Researcher: The target is an EthD family reductase from Chloroflexota, possibly a single domain of it: MTKFVVMFHHPQDTFIFENAYTDFLALVERMPDIERRQVVHLTGSPSGQAPFFRVMELYFKDHATMEKALLTPEGQEAGNELRRFGENGITMWYGDVYEDAGGSN

The starting binder is a nanobody, numbered sequentially along its chain: EVQLVESGGGLVQTGGSLRLSCTASGSLSRFYNLGWYRQVPGTQYELVAGIDFKDDTEYEDSVKGRFTISRDNAKNTLYLQMNSLKPEDTGMYYCAGSSWLNPSGSWGQGTQVTVSS

Structure prediction before any mutation:
């Protein structure tokens, strides 16, 4: 399983941000082959202030499925919308997911 | 990683024309947007012309009607046709594109355009 993560930095104007985010989310919802999508609204960190405002996580079967989905017309439309968040408005990464049972034992 | 290399800059008189080319080491179709940017030393980069994955274009107001952005995905090349050049068009011109796998953008090293009076 592979995930693609979009981390949104704290916006200068929350109203402008939420409008752009709503349009972006609508486009992401049309992308193929997403196994699971998660949205995290950060509430803090052990050092105090949360390092990001919001995180979207897109899960795919594997890396090849992720790349194919991103290159579809739907994926490219969603990607082009990211420029509304500004040059320093987002940080993105991807990686392989290895999942184990909970941490009690 | 896709590399971008600009060419076609040079010295030209006011009213002249230049065609800039930007050749990619891989497929241009990976970019959901592409553009030409310019910088006069000591200033910020400004978008001159942009083209998205649907071939929708945008232009800075000062270049509308004079500059045309286009691309040839078969040749992995982005173009900027620059007509009716003015001294204020002088600067270093960069090709850049954004993709999911490089969202901050892939940038070329630039090509100098100098427009003499």

Modeller: Every structure, gain, loss and tie discussed here is a computational estimate, not a measurement.

Researcher: What do the binder mutations Arg30 to Trp and Asn33 to Ser, both in CDR1, do to binding?

Modeller: Predicted binding becomes far weaker. In the starting design, our reference, Arg30 rests against the target's Leu71 and Asn33 hydrogen-bonds to its Asn80. The mutant has no reliable placement on the target. Tryptophan may be too bulky or serine too short, but their effects can't be separated.

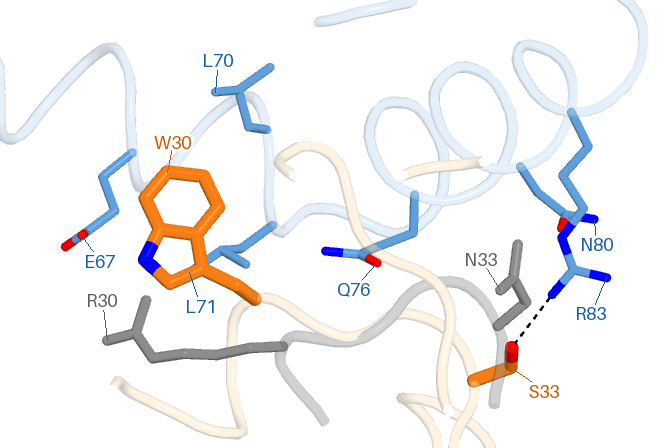
Arg30 to Trp and Asn33 to Ser near target Leu71, Asn80 and Arg83, with old side chains gray, new ones orange and target residues blue. Here and below, any dashes link polar atoms that lie close in one sampled model; the text counts only contacts that most of the models share.

Researcher: Is a mutant with Ser29 to Gln in CDR1 and Phe53 to Leu in CDR2 a stronger binder than the reference?

Modeller: No, it is predicted to be far weaker, with no dependable pose. Ser29 bonds to the target's Gln76 through the backbone, which glutamine could also do. Phe53 lies against target Gln76, Glu77 and Asn80, so losing its flat ring is the likelier cause.

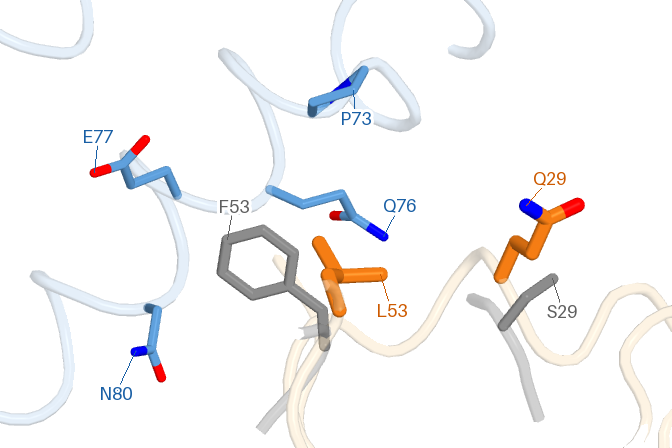
Ser29 to Gln and Phe53 to Leu, with target Pro73, Gln76, Glu77 and Asn80.

Researcher: Would Tyr32 to Asn in CDR1, with Phe53 to Trp, make a stronger or weaker candidate?

Modeller: Far weaker, the prediction suggests, and its placement is uncertain. Tyr32 covers Gln76, Gly79 and Asn80 on a target helix. Glycine leaves room for a ring to lie close, which small, polar asparagine probably can't exploit. Tryptophan might also crowd the neighbouring site.

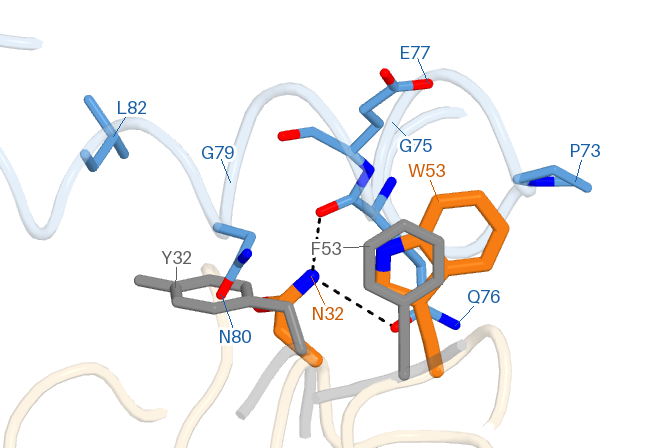
Tyr32 to Asn and Phe53 to Trp, with target Gln76, Glu77, Gly79 and Asn80.

Researcher: Can you tell me whether Asn33 to Tyr with Phe53 to Tyr damages the interface?

Modeller: No, it is predicted to benefit binding. Position 33 trades its hydrogen bond with target Asn80 for packing against target Arg83, which the binder's Tyr32 now reaches too. Tyr53 keeps the contacts phenylalanine had. Rings stack well against arginine, so the added coverage may explain the gain. This mutant becomes the reference.

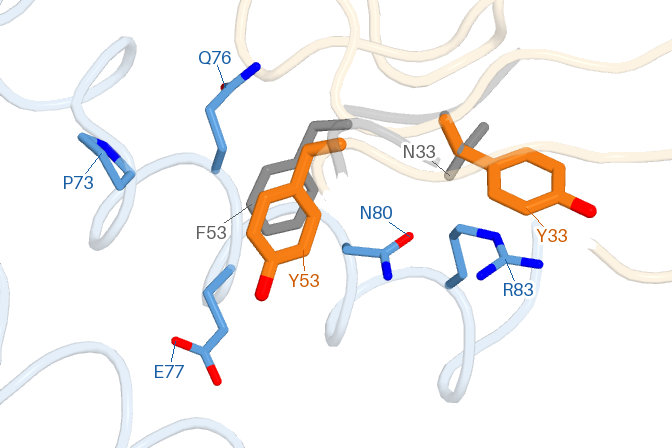
Asn33 to Tyr and Phe53 to Tyr, with target Gln76, Glu77, Asn80 and Arg83.

Researcher: What follows from Tyr32 to Phe together with Tyr53 back to Phe?

Modeller: Computed binding is about unchanged, so the reference stays. Both rings keep their partners, and the binder's Lys54 gains a salt bridge to target Glu77. Neither hydroxyl appears essential, which suggests the previous gain owes more to position 33.

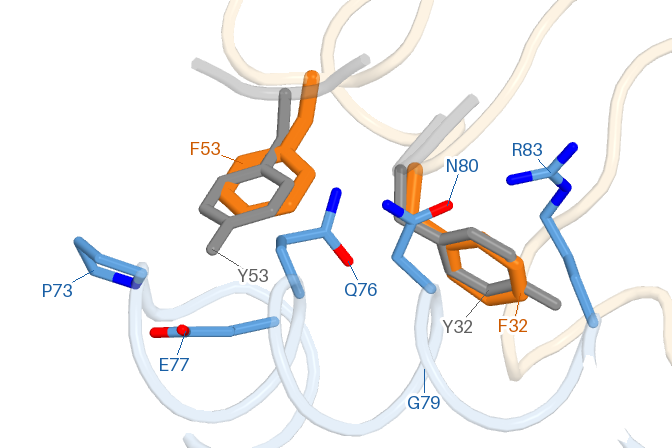
Tyr32 to Phe and Tyr53 to Phe, with target Gln76, Glu77, Gly79, Asn80 and Arg83.

Researcher: Does Ser29 to Arg, with Asp52 to Gln in CDR2, give a stronger binder than the reference?

Modeller: Yes, stronger in the prediction. Arg29 keeps the backbone bond to target Gln76. Asp52 only grazes target Asn80, whereas the longer, neutral glutamine packs against it and forms a hydrogen bond. The binder's Tyr53 leaves target Glu77 and Asn80 for Pro73, while its Lys54 pairs with Glu77. Gln52 looks the likelier contributor, and both mutations carry forward.

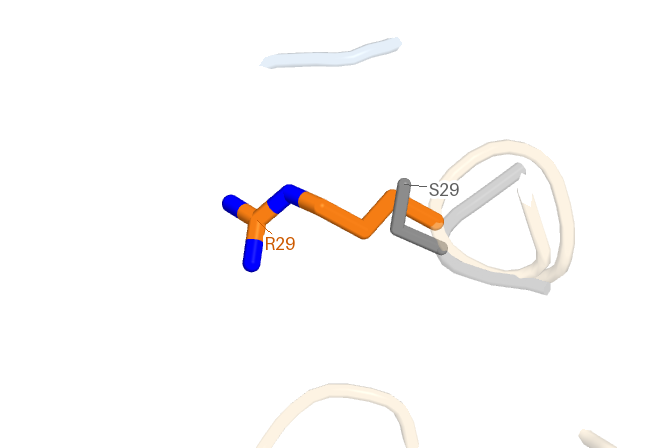
Ser29 to Arg, with no target residue near enough to be drawn.

Researcher: Would Tyr53 to Leu and Glu58 to Ile, both in CDR2, strengthen or weaken the candidate?

Modeller: It is expected to be far weaker, and no convincing pose emerges. Tyr53's ring lies against the target's Pro73 and Gln76, and Glu58 forms a salt bridge with its Arg83. Leucine offers no flat face and isoleucine no charge, so either loss could matter.

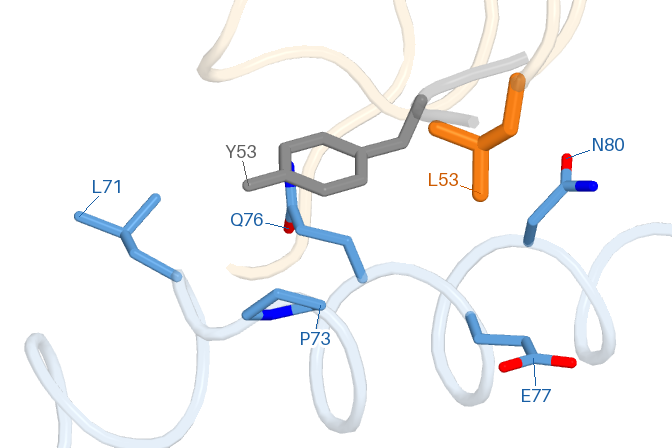
Tyr53 to Leu, with target Pro73, Gln76, Glu77 and Asn80.

Researcher: Does Tyr32 to Asn, with Trp100 to Met in CDR3, harm the interface?

Modeller: Yes, predicted binding suffers greatly, leaving no trustworthy pose. Trp100 fills a largely hydrophobic pocket formed by the target's Phe4, Phe24, Leu70, Ala78, Gly79, Leu82 and Met92, and hydrogen-bonds to the backbone of its Gly75. Methionine is greasy but slimmer, and can't donate that bond. Tyr32's ring goes too, so the blame isn't isolated.

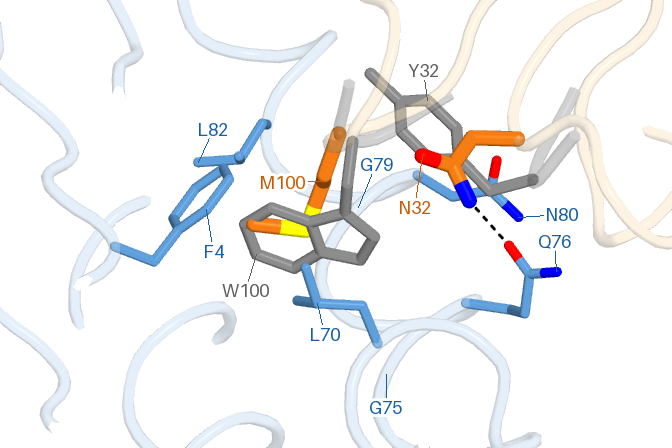
Tyr32 to Asn and Trp100 to Met, with target Phe4, Leu70, Gly75, Gly79 and Leu82.

Researcher: What is the consequence of Phe31 to Tyr in CDR1 with Glu58 to Gly?

Modeller: Modelled binding becomes far weaker. Either ring at 31 just brushes target Gln76, while Gly58 loses the salt bridge to target Arg83 and makes no lasting contact. That points to the missing charge, although glycine may also loosen the binder's backbone.

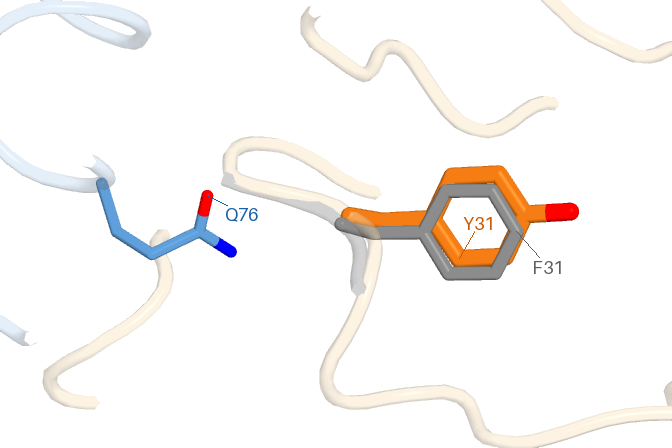
Phe31 to Tyr, with target Gln76.

Researcher: Is the mutant with Tyr33 to Leu, plus Ser98 to Lys in CDR3, stronger than the reference?

Modeller: Yes, it is predicted to be stronger, and it becomes the reference. Leu33 packs against target Arg83 as tyrosine does, so a ring isn't required there. Neither serine nor lysine at 98 holds a steady target contact. The binder's Tyr32 gains a backbone hydrogen bond to target Gln76, perhaps because the loop settles differently, but the contacts don't reveal which mutation helps.

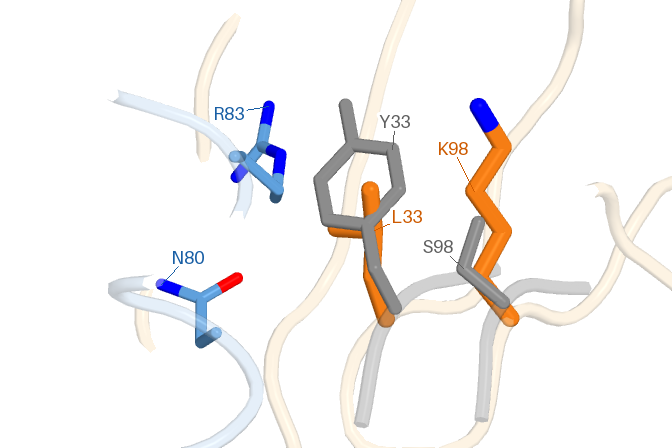
Tyr33 to Leu and Ser98 to Lys, with target Asn80 and Arg83.

Researcher: Would Phe31 to Ile with Tyr32 to Ser be a stronger or weaker candidate?

Modeller: Far weaker by the prediction, with no settled binding position. Phe31 hardly meets the target, though it may support its own loop. Tyr32 spans target Gln76, Gly79, Asn80 and Arg83, a surface serine is too small to cover, making that mutation the likelier cause.

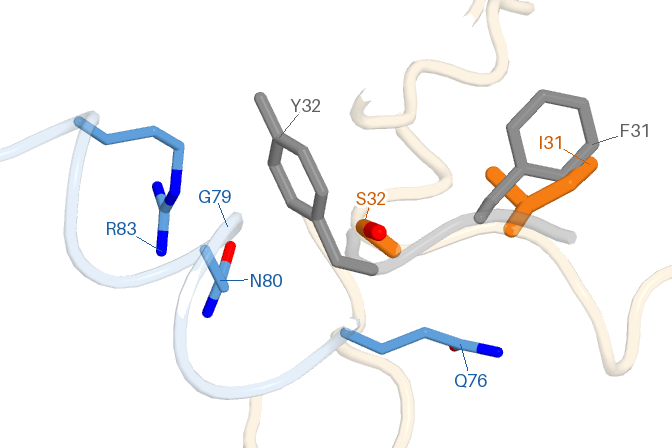
Phe31 to Ile and Tyr32 to Ser, with target Gln76, Gly79, Asn80 and Arg83.

Researcher: Can you say whether Arg29 to Glu with Tyr32 to Gly damages the interface?

Modeller: Yes, computed binding suffers badly. Glu29 retains the backbone bond to target Gln76, and Gly32 makes backbone bonds to target Gln76 and Asn80, but the ring's packing is gone. In CDR3, Trp100 adds packing on target Gly75, and Leu101 swaps target Tyr94 for Leu70. Backbone bonds apparently can't replace the ring, though the charge reversal at 29 may contribute.

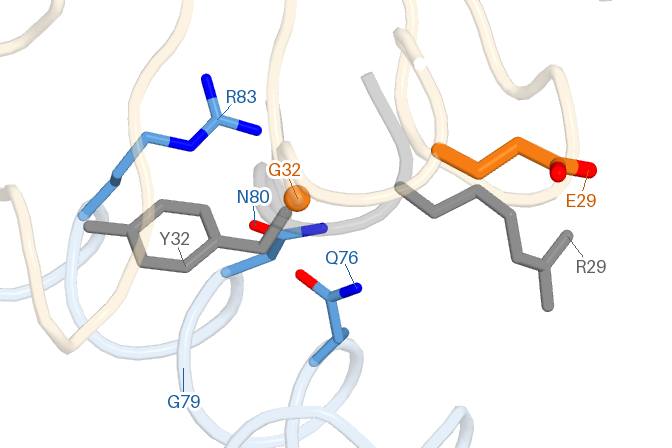
Arg29 to Glu and Tyr32 to Gly, with target Gln76, Gly79, Asn80 and Arg83.

Researcher: How do Tyr32 to Phe and, in CDR3, Ser104 to Arg affect binding?

Modeller: Predicted binding stays about the same, and neither mutation is kept. Phe32 preserves all of tyrosine's contacts, again suggesting that the ring is what counts. Ser104 has no stable partner, while Arg104 reaches target Glu87. That salt bridge brings no evident gain, perhaps because water competes for both charges.

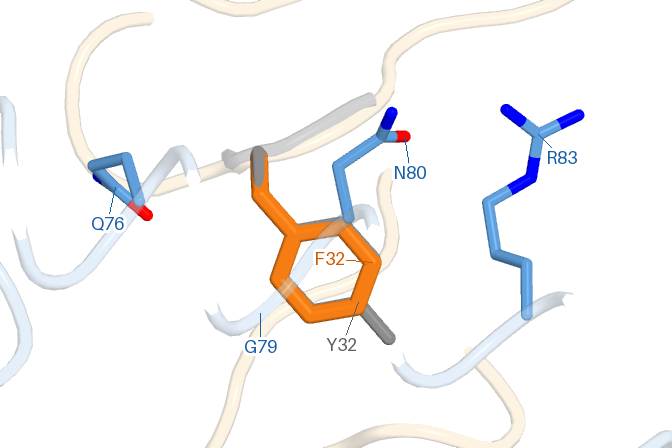
Tyr32 to Phe, with target Gln76, Gly79, Asn80 and Arg83.

Researcher: Does Tyr32 to Arg with Trp100 to Asp bind more strongly than the reference?

Modeller: No, it is expected to bind far more weakly, and it lacks a credible pose. Aspartate would put a small, charged group into the greasy pocket Trp100 fills. Arginine at 32 would replace the ring on the helix with a positive charge near the target's Arg83. Either could be costly.

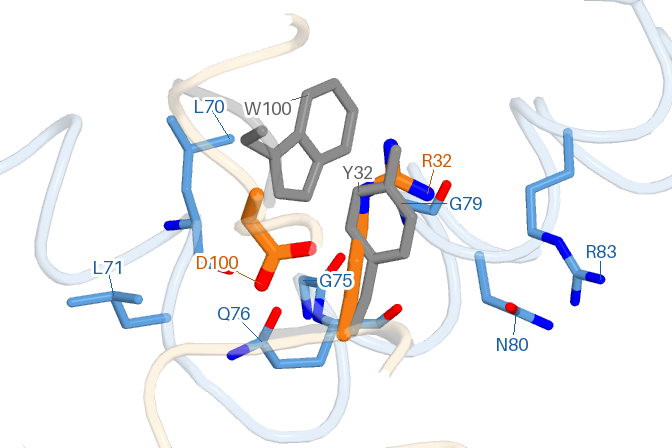
Tyr32 to Arg and Trp100 to Asp, overlaid on the earlier design's pose, with target Leu70, Gly75, Gly79 and Arg83.

Researcher: Would Arg30 to Tyr with Tyr32 to Ile make a stronger or weaker candidate?

Modeller: Far weaker, according to the prediction, which can't place it confidently. In this reference, Arg30 makes a backbone hydrogen bond to target Gln76, which tyrosine could in principle keep. Isoleucine is hydrophobic but branched, and probably can't lie across the helix as Tyr32 does. A poorly fitting ring at 30 is also possible.

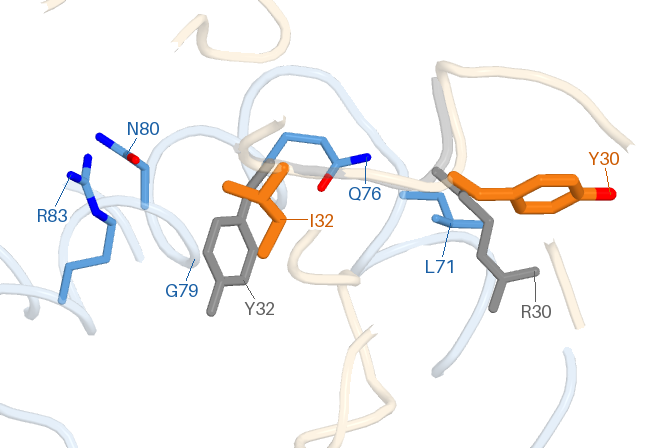
Arg30 to Tyr and Tyr32 to Ile, overlaid on the earlier design's pose, with target Leu71, Gln76, Gly79 and Arg83.

Researcher: Do Leu101 to Phe and Pro103 to Leu, both in CDR3, damage the interface?

Modeller: No, predicted binding holds about level, so the reference stays. Phe101 keeps leucine's contacts with target Glu67 and Tyr94 and adds Leu70 and Leu71. Leu103 keeps proline's contact with target Met92 and adds Ile90. The binder's Arg30 also forms a salt bridge with target Glu67. The contacts don't explain the tie, though losing proline's rigidity might offset them.

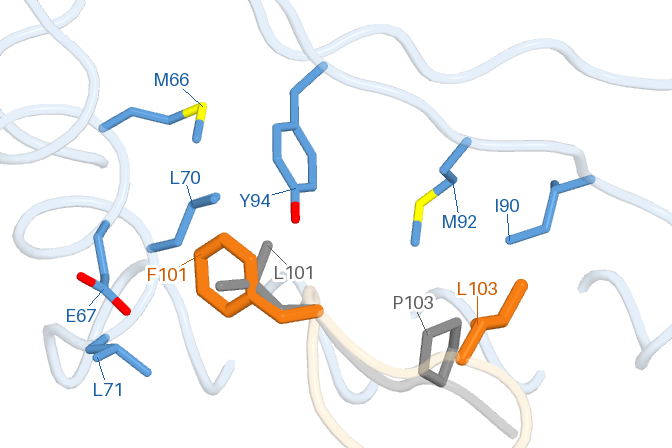
Leu101 to Phe and Pro103 to Leu, with target Glu67, Leu70, Leu71, Ile90, Met92 and Tyr94.

Researcher: Which design is best overall?

Modeller: The one carrying Ser29 to Arg, Asn33 to Leu, Asp52 to Gln, Phe53 to Tyr and Ser98 to Lys. It is predicted to bind far better than the start, with a confidently modelled interface. Its sequence is: EVQLVESGGGLVQTGGSLRLSCTASGSLRRFYLLGWYRQVPGTQYELVAGIQYKDDTEYEDSVKGRFTISRDNAKNTLYLQMNSLKPEDTGMYYCAGKSWLNPSGSWGQGTQVTVSS

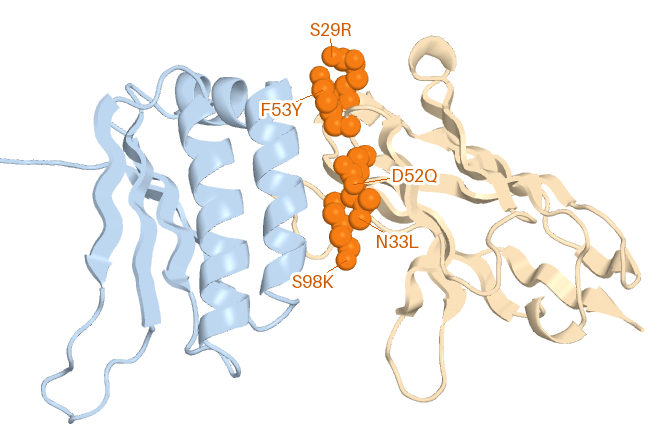
The whole final complex, with the target pale blue, the binder pale orange and side chains that differ from the start as orange spheres.

Researcher: What does this target want from a binder?

Modeller: The predictions favor tryptophan at binder position 100, filling the hydrophobic pocket and bonding to target Gly75, and tyrosine or phenylalanine at 32 and 53, lying against the helix around target Gln76. They favor leucine at 33 and glutamate at 58 to engage target Arg83, glutamine at 52 for target Asn80, and lysine at 54 for target Glu77. Binder positions 29 and 30 hold target Gln76 through backbone bonds, while 101 and 103 accept larger hydrophobic side chains without evident gain.

Because the mutations come in pairs, individual roles remain inferences. Still, the predictions argue against removing the rings at 32 or 53, shrinking or charging position 100, losing the acid at 58, or putting an aromatic residue at 30.